The surface of the bacterial protein BlpT covered by this nanobody was made of helices and a short loop. Leucines and aromatic rings lay there among polar and charged side chains.

Target sequence: MTDTDPIKRAHTLITDLNKAYQACKQASADDVRFQEQLNSILGFLAKAETVDNRFLIELEKFYQISSLLMGLSALDPDAPTRAAWRAYDRFHFDQVKTKLILNENQRAN

Starting nanobody: QLQLVESGGGLVQAGGSMRLSCAASRNIILYIMGWHRQAPGKQRELVAKILGDLTYYADSVKGRFTISRDNTKNTVYLQMNSLKVEDTAVYYCAARVPGSSDDYWGQGTQVTVSS

The predicted pose of the binder on its target:
Amino acid sequence: MTDTDPIKRAHTLITDLNKAYQACKQASADDVRFQEQLNSILGFLAKAETVDNRFLIELEKFYQISSLLMGLSALDPDAPTRAAWRAYDRFHFDQVKTKLILNENQRAN
Amino acid sequence: QLQLVESGGGLVQAGGSMRLSCAASRNIILYIMGWHRQAPGKQRELVAKILGDLTYYADSVKGRFTISRDNTKNTVYLQMNSLKVEDTAVYYCAARVPGSSDDYWGQGTQVTVSS
Repeated sequence: MTDTDPIKRAHTLITDLNKAYQACKQASADDVRFQEQLNSILGFLAKAETVDNRFLIELEKFYQISSLLMGLSALDPDAPTRAAWRAYDRFHFDQVKTKLILNENQRAN
Repeated sequence: QLQLVESGGGLVQAGGSMRLSCAASRNIILYIMGWHRQAPGKQRELVAKILGDLTYYADSVKGRFTISRDNTKNTVYLQMNSLKVEDTAVYYCAARVPGSSDDYWGQGTQVTVSS
């Protein structure tokens, strides 16, 4: 039952994250920024066709900015949102971070 | 269990500089690291935070304060320049794994800016 298409899986996980976030979303500047990140990456994923370097870089940008927004301040996500984020975080490590690390090692050689 | 120890606080003249350090008891590469401060009679407020190479600053300190980290020393720094009397506060180092509900806090270090 596991979806092995990384584009579809990323889209599903971030869609689930966005849905969960709507229940705890507030009107802070950080909420606006996080919603912008969600909208931007979902728009990108809707048009993505290949798991290429552009795909990896866009997901990494989303991950880093969103991770920073979630921690130690204004975003205080509820338990369902944190759970959806952890599911994406596991996917991101397995399918994005590892591939970016491999690409960097190949370039360094 | 992550432990955080701040150092570097003290007395400084307005317009001066000071550097705070926060030593962590273990590897901090996965943590959002940050500095908060609390002035007498005020609520604790975010000053700066860092994850990887990304930084975030409160508007009141942008251009004057710089957060940085040295992962080989498990240490986070706050360089404070052009200090003002209103920067007087207890400064706290804090850490969180992204998406978790667990925050870790240091004991705080007093910064006093005299006019």

Every complex was a computed model, and every outcome a prediction drawn from such models rather than a measurement. Numbering runs sequentially along each chain, not by an antibody scheme. Each variant was compared with its parent sequence, the best design up to that point.

The first variant combined I32V in CDR1 with P98L and S101N in CDR3, and it ranked lower than the starting nanobody. Neither molecule could be placed reliably on the target, so no contacts explained the difference.

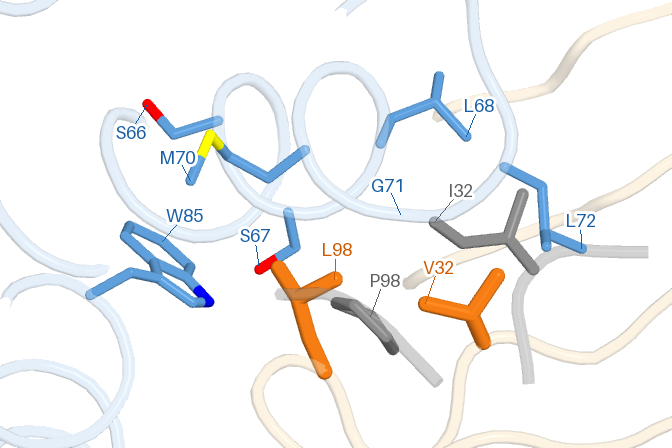
Binder mutations P98L and I32V near target S67, L68 and L72, with old side chains in gray, new ones in orange and target residues in blue. Here and below, any dashes link polar atoms that lie close in one sampled model; the description keeps to bonds found in a majority of the models.

With P98Y alone, predicted affinity decreased. Exchanging a rigid proline for an aromatic residue in CDR3 left the binding mode unresolved.

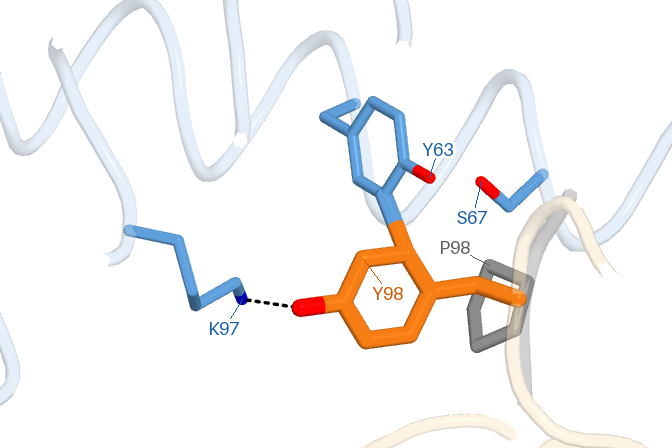
Binder mutation P98Y near target Y63, S67 and K97, with the parent superimposed on the variant's pose.

The CDR2 mutations K49Y and L51S were predicted to diminish binding. They removed a positive charge and an aliphatic side chain, but the complex remained too uncertain to show which mattered.

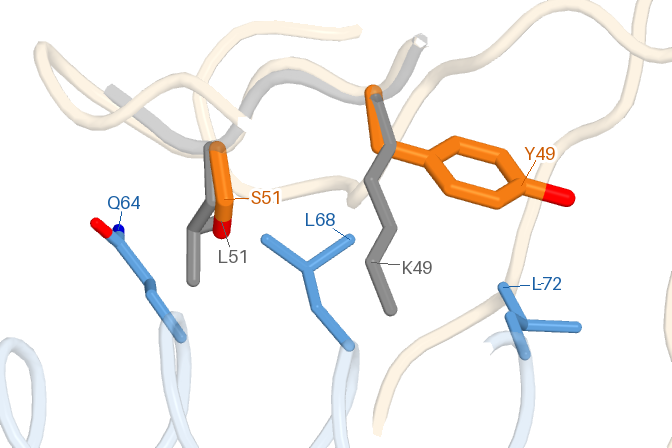
Binder mutations K49Y and L51S near target Q64, L68 and L72, with the parent superimposed on the variant's pose.

K49F, together with S100Y and S101Y in CDR3, ranked lower. Aromatic rings are common in antibody interfaces, yet adding them here produced no well-defined complex.

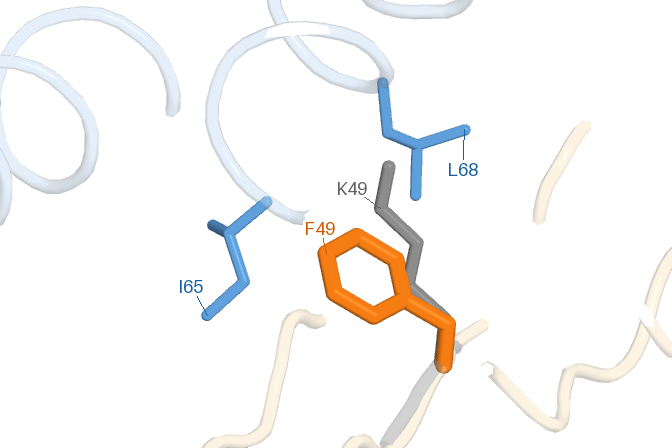
Binder mutation K49F near target I65 and L68, with the parent superimposed on the variant's pose.

When CDR3 received R96H, P98L and G99H, predicted affinity increased greatly, and this variant became the parent sequence. The nanobody now had a definite position. Its H96 rested against target L72, and its L98 against target Y63. Binder H99 lay among target Y63, D89 and F93, hydrogen bonding to the tyrosine and the aspartate. Histidine suits such mixed surroundings because its ring is both flat and polar, although this comparison could not assign the gain to any one mutation.

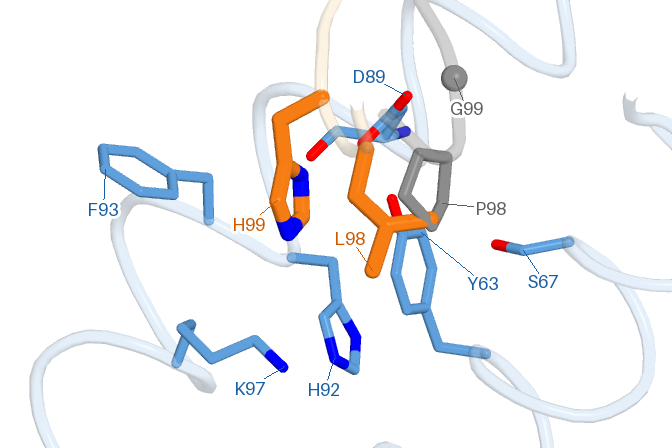
Binder mutations G99H and P98L near target Y63, D89 and F93, with the parent superimposed on the variant's pose.

I32Y, A94W and H99Y made the modelled interface deteriorate sharply, leaving no dependable placement. In the parent, I32 had touched target S67, L68 and L72, and binder A94 had also met L72. Large rings may have overcrowded this leucine patch, or tyrosine may have disrupted the hydrogen bonds of binder H99.

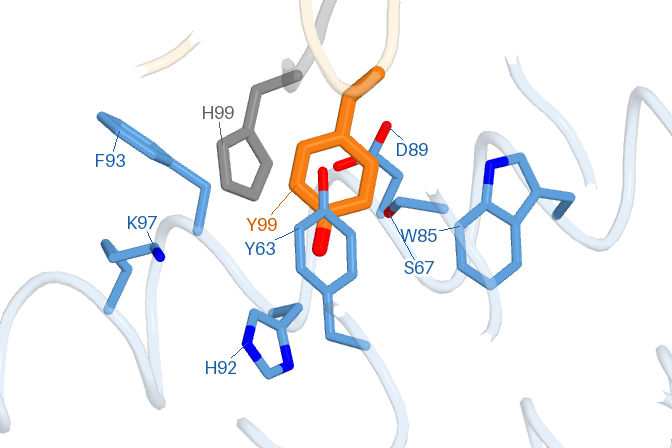
Binder mutation H99Y near target Y63, D89 and F93, with the variant superimposed on the parent's pose.

A variant carrying G34M in CDR1 with K49S and Y56H in CDR2 ranked far lower, and its orientation became uncertain. Binder K49 had hydrogen bonded to the target backbone at L68 and G71, while binder Y56 had bonded to target D30 and covered L68 and A74. Serine lacks the reach of lysine, and methionine may not have fitted where glycine grazed target L72. Any of the three could have contributed.

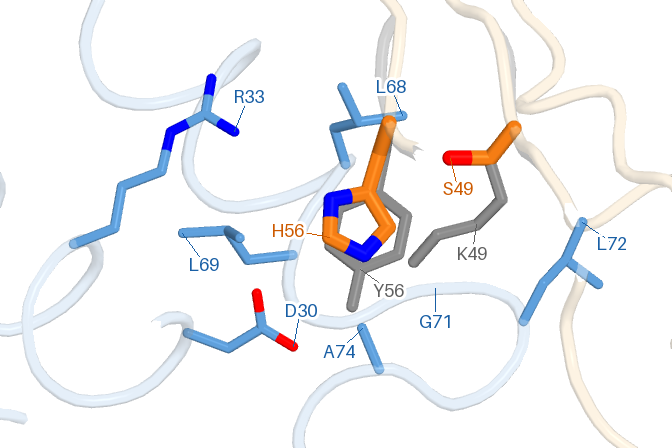
Binder mutations Y56H and K49S near target D30, L68 and G71, with the variant superimposed on the parent's pose.

The single CDR3 mutation L98F decreased predicted affinity. Phenylalanine kept the contact with target Y63 and also reached D89, but binder H99 lost its backbone hydrogen bond to Y63. In the framework, H36 lost its bond to the backbone of target L72, and L46 parted from target A74. The larger side chain apparently shifted the nanobody, gaining a local contact at the expense of others.

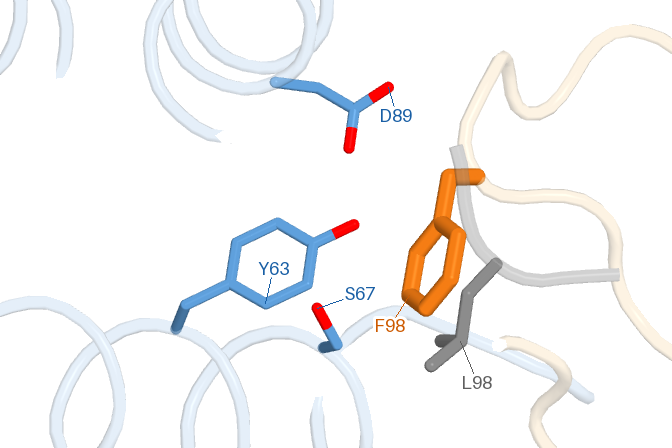
Binder mutation L98F beside target Y63, S67 and D89.

S100G in CDR3 was predicted to boost binding and was carried forward. Both serine and glycine only grazed target D89, but the neighbouring binder H99 now reached target K97, while binder L46 lost contact with target A74. Glycine's backbone freedom may have let the loop settle more comfortably.

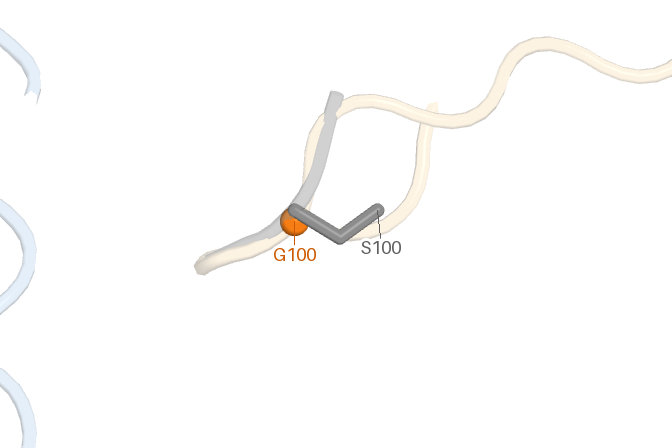
Binder mutation S100G, with no target residue near enough to be drawn.

With L54K in CDR2 and H96A in CDR3, predicted affinity decreased steeply and the complex lost its defined arrangement. Binder L54 had lain against target Q64 and I65, and binder H96 against target G71 and L72. Placing a charge beside isoleucine and removing a ring from the target loop were both plausible costs, which this variant did not separate.

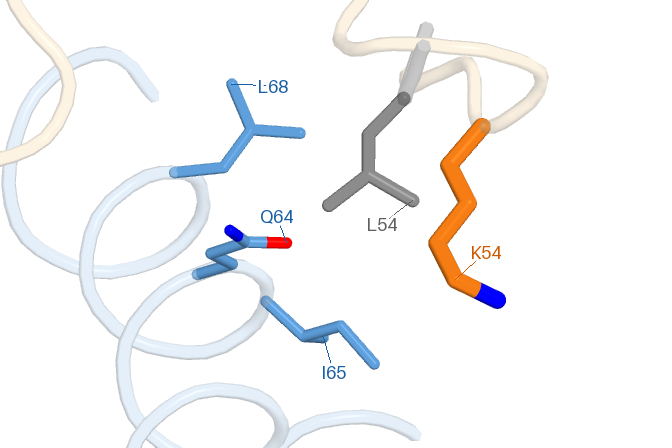
Binder mutation L54K beside target Q64, I65 and L68.

The reversion H99G left the ranking essentially unchanged, and the parent sequence was retained. Glycine gave up the histidine's packing against target Y63, D89, H92, F93 and K97, yet its backbone hydrogen bonded to Y63 and D89. Elsewhere, binder L30 and L46 gained contacts with target F93 and A74, respectively. Despite its extensive contacts, the ring appeared dispensable, perhaps because these interactions compensated.

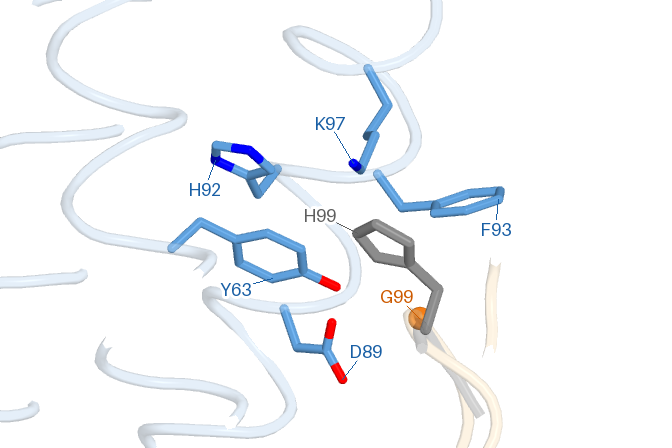
Binder mutation H99G among target Y63, D89, H92, F93 and K97.

M33I in CDR1 made no appreciable difference to predicted affinity and was not kept. Methionine had only brushed target L72, and isoleucine made no persistent contact, consistent with a side chain peripheral to recognition.

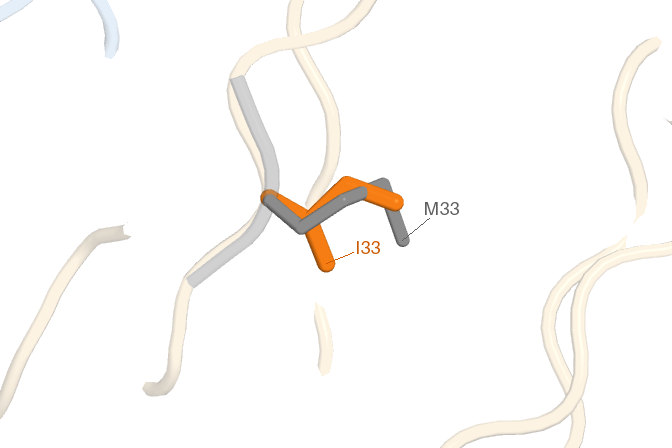
Binder mutation M33I, with no target residue near enough to be drawn.

Pairing Y56H with L98E caused the modelled interface to deteriorate markedly. Histidine preserved the hydrogen bond to target D30 and the contact with L68, but no longer reached L69 or A74. Glutamate stayed against target Y63 and formed a salt bridge with K97, while also approaching the negative E60. Binder K49 lost a bond to the backbone of target S73. Reduced nonpolar coverage, charge repulsion or both may have outweighed the new ion pair.

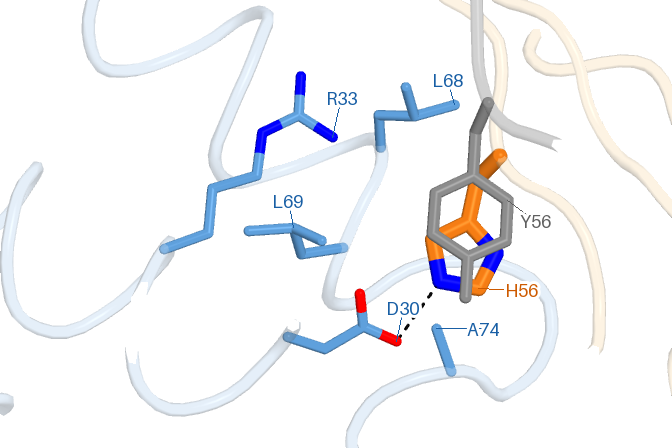
Binder mutation Y56H beside target D30, L68, L69 and A74.

I32T alone was predicted to diminish binding greatly. Isoleucine had fitted against target S67, L68 and L72, whereas the smaller, polar threonine scarcely reached them. Binder K49 also lost its bond to target S73, and binder L98 left target Y63. A hydrophobic side chain at this CDR1 position thus seemed to support the seating of the other loops as well.

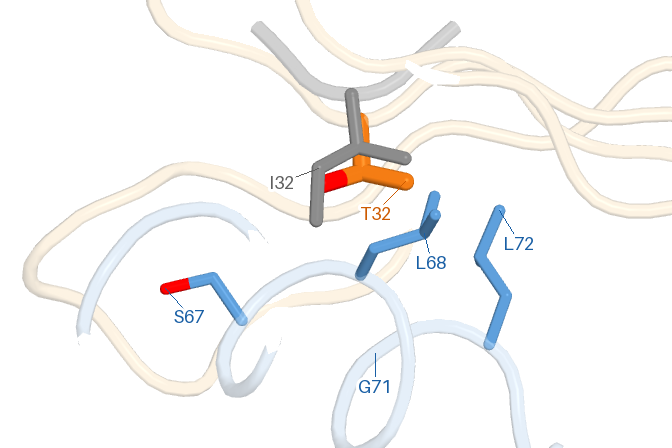
Binder mutation I32T beside target S67, L68, G71 and L72.

The double reversion L98P and H99G ranked far lower, with no reliable binding geometry. Both parental residues had contacted target Y63. Because H99G alone had been neutral in the same parent, the loss pointed to proline, which removed the leucine side chain and may have constrained the backbone that glycine relied on for hydrogen bonding.

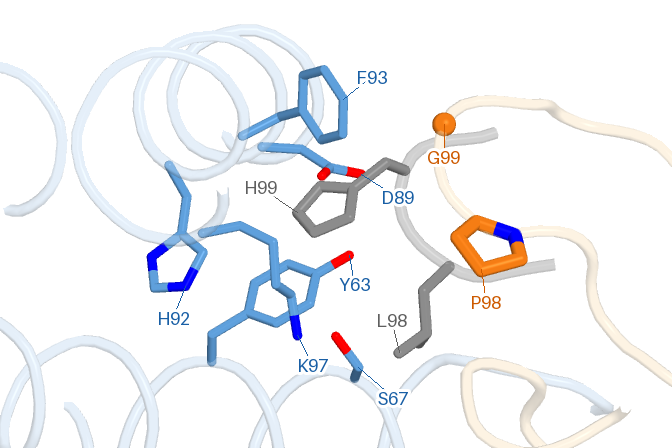
Binder mutations H99G and L98P near target Y63, D89 and F93, with the variant superimposed on the parent's pose.

L30D and Y31V in CDR1 improved the modelled interface, and both entered the parent sequence. Neither original residue had held a lasting contact, nor did the new valine. Binder D30, however, formed a salt bridge with target K97, despite lying near target E60. Binder L46 and D103 gained contacts with target A74 and L72, respectively, while binder H96 left target G71 and binder H99 left target K97. The ion pair was a plausible source of the gain, but neither mutation was tested alone.

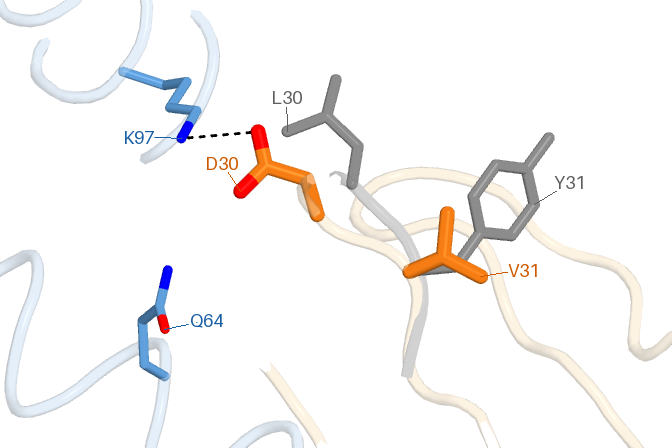
Binder mutations L30D and Y31V near target Q64 and K97.

V31I, T55I and H99G together decreased predicted affinity. Binder position 31 still made no sustained contact, and position 55 in CDR2 still only skimmed target L68. Glycine replaced the ring's interactions with backbone hydrogen bonds to target Y63, R86 and D89. Since H99G had been neutral in the previous parent, the contacts offered no clear explanation.

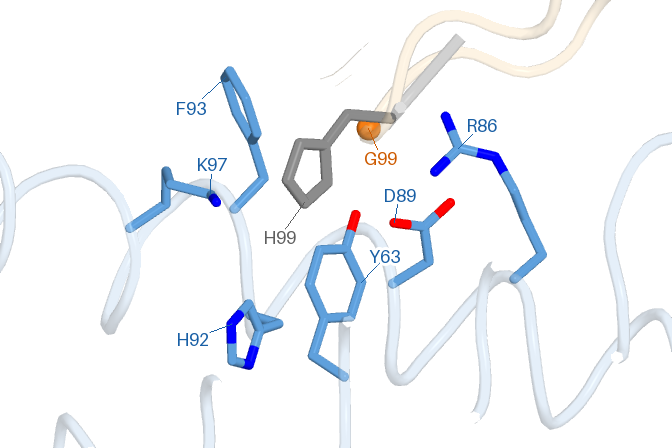
Binder mutation H99G among target Y63, R86, D89, H92 and F93.

The best design overall carried L30D, Y31V, R96H, P98L, G99H and S100G, and it ranked far higher than the start, with a well-defined modelled interface.

Final nanobody: QLQLVESGGGLVQAGGSMRLSCAASRNIIDVIMGWHRQAPGKQRELVAKILGDLTYYADSVKGRFTISRDNTKNTVYLQMNSLKVEDTAVYYCAAHVLHGSDDYWGQGTQVTVSS

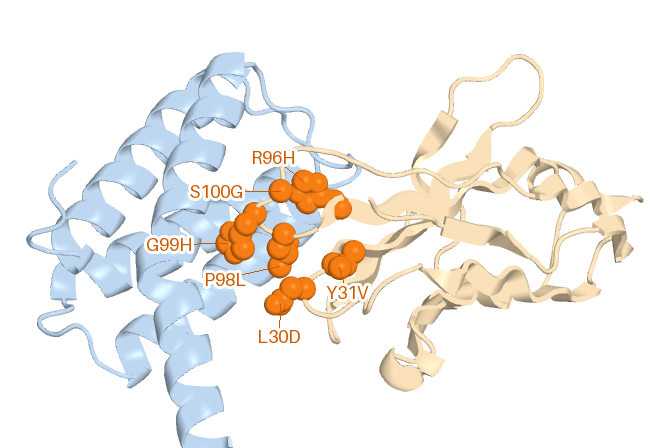
The final complex, with the target in pale blue, the binder in pale orange and side chains that differ from the start as orange spheres.

The predictions favored a binder that covered target L68 and L72 with closely fitting side chains and surrounded them with hydrogen bonds. On the nanobody, this meant hydrophobic isoleucine at 32, accompanied by small alanine at 94 and histidine at 96. Binder H36 and the long K49 bonded to the target backbone, L54 covered target I65, and Y56 combined nonpolar contact with a bond to target D30. Beside target Y63, leucine was preferred at binder position 98, followed by histidine or, in one background, glycine at 99, and flexible glycine at 100. Aspartate at binder position 30, facing target K97, was favored in company with valine at 31.

The changes the predictions most clearly disfavored were threonine at binder position 32 and phenylalanine or proline at 98. Bulky rings at 32 and 94, serine at 49, lysine at 54, histidine at 56, alanine at 96 and glutamate at 98 also warranted caution, although each ranked lower only in combination with other mutations.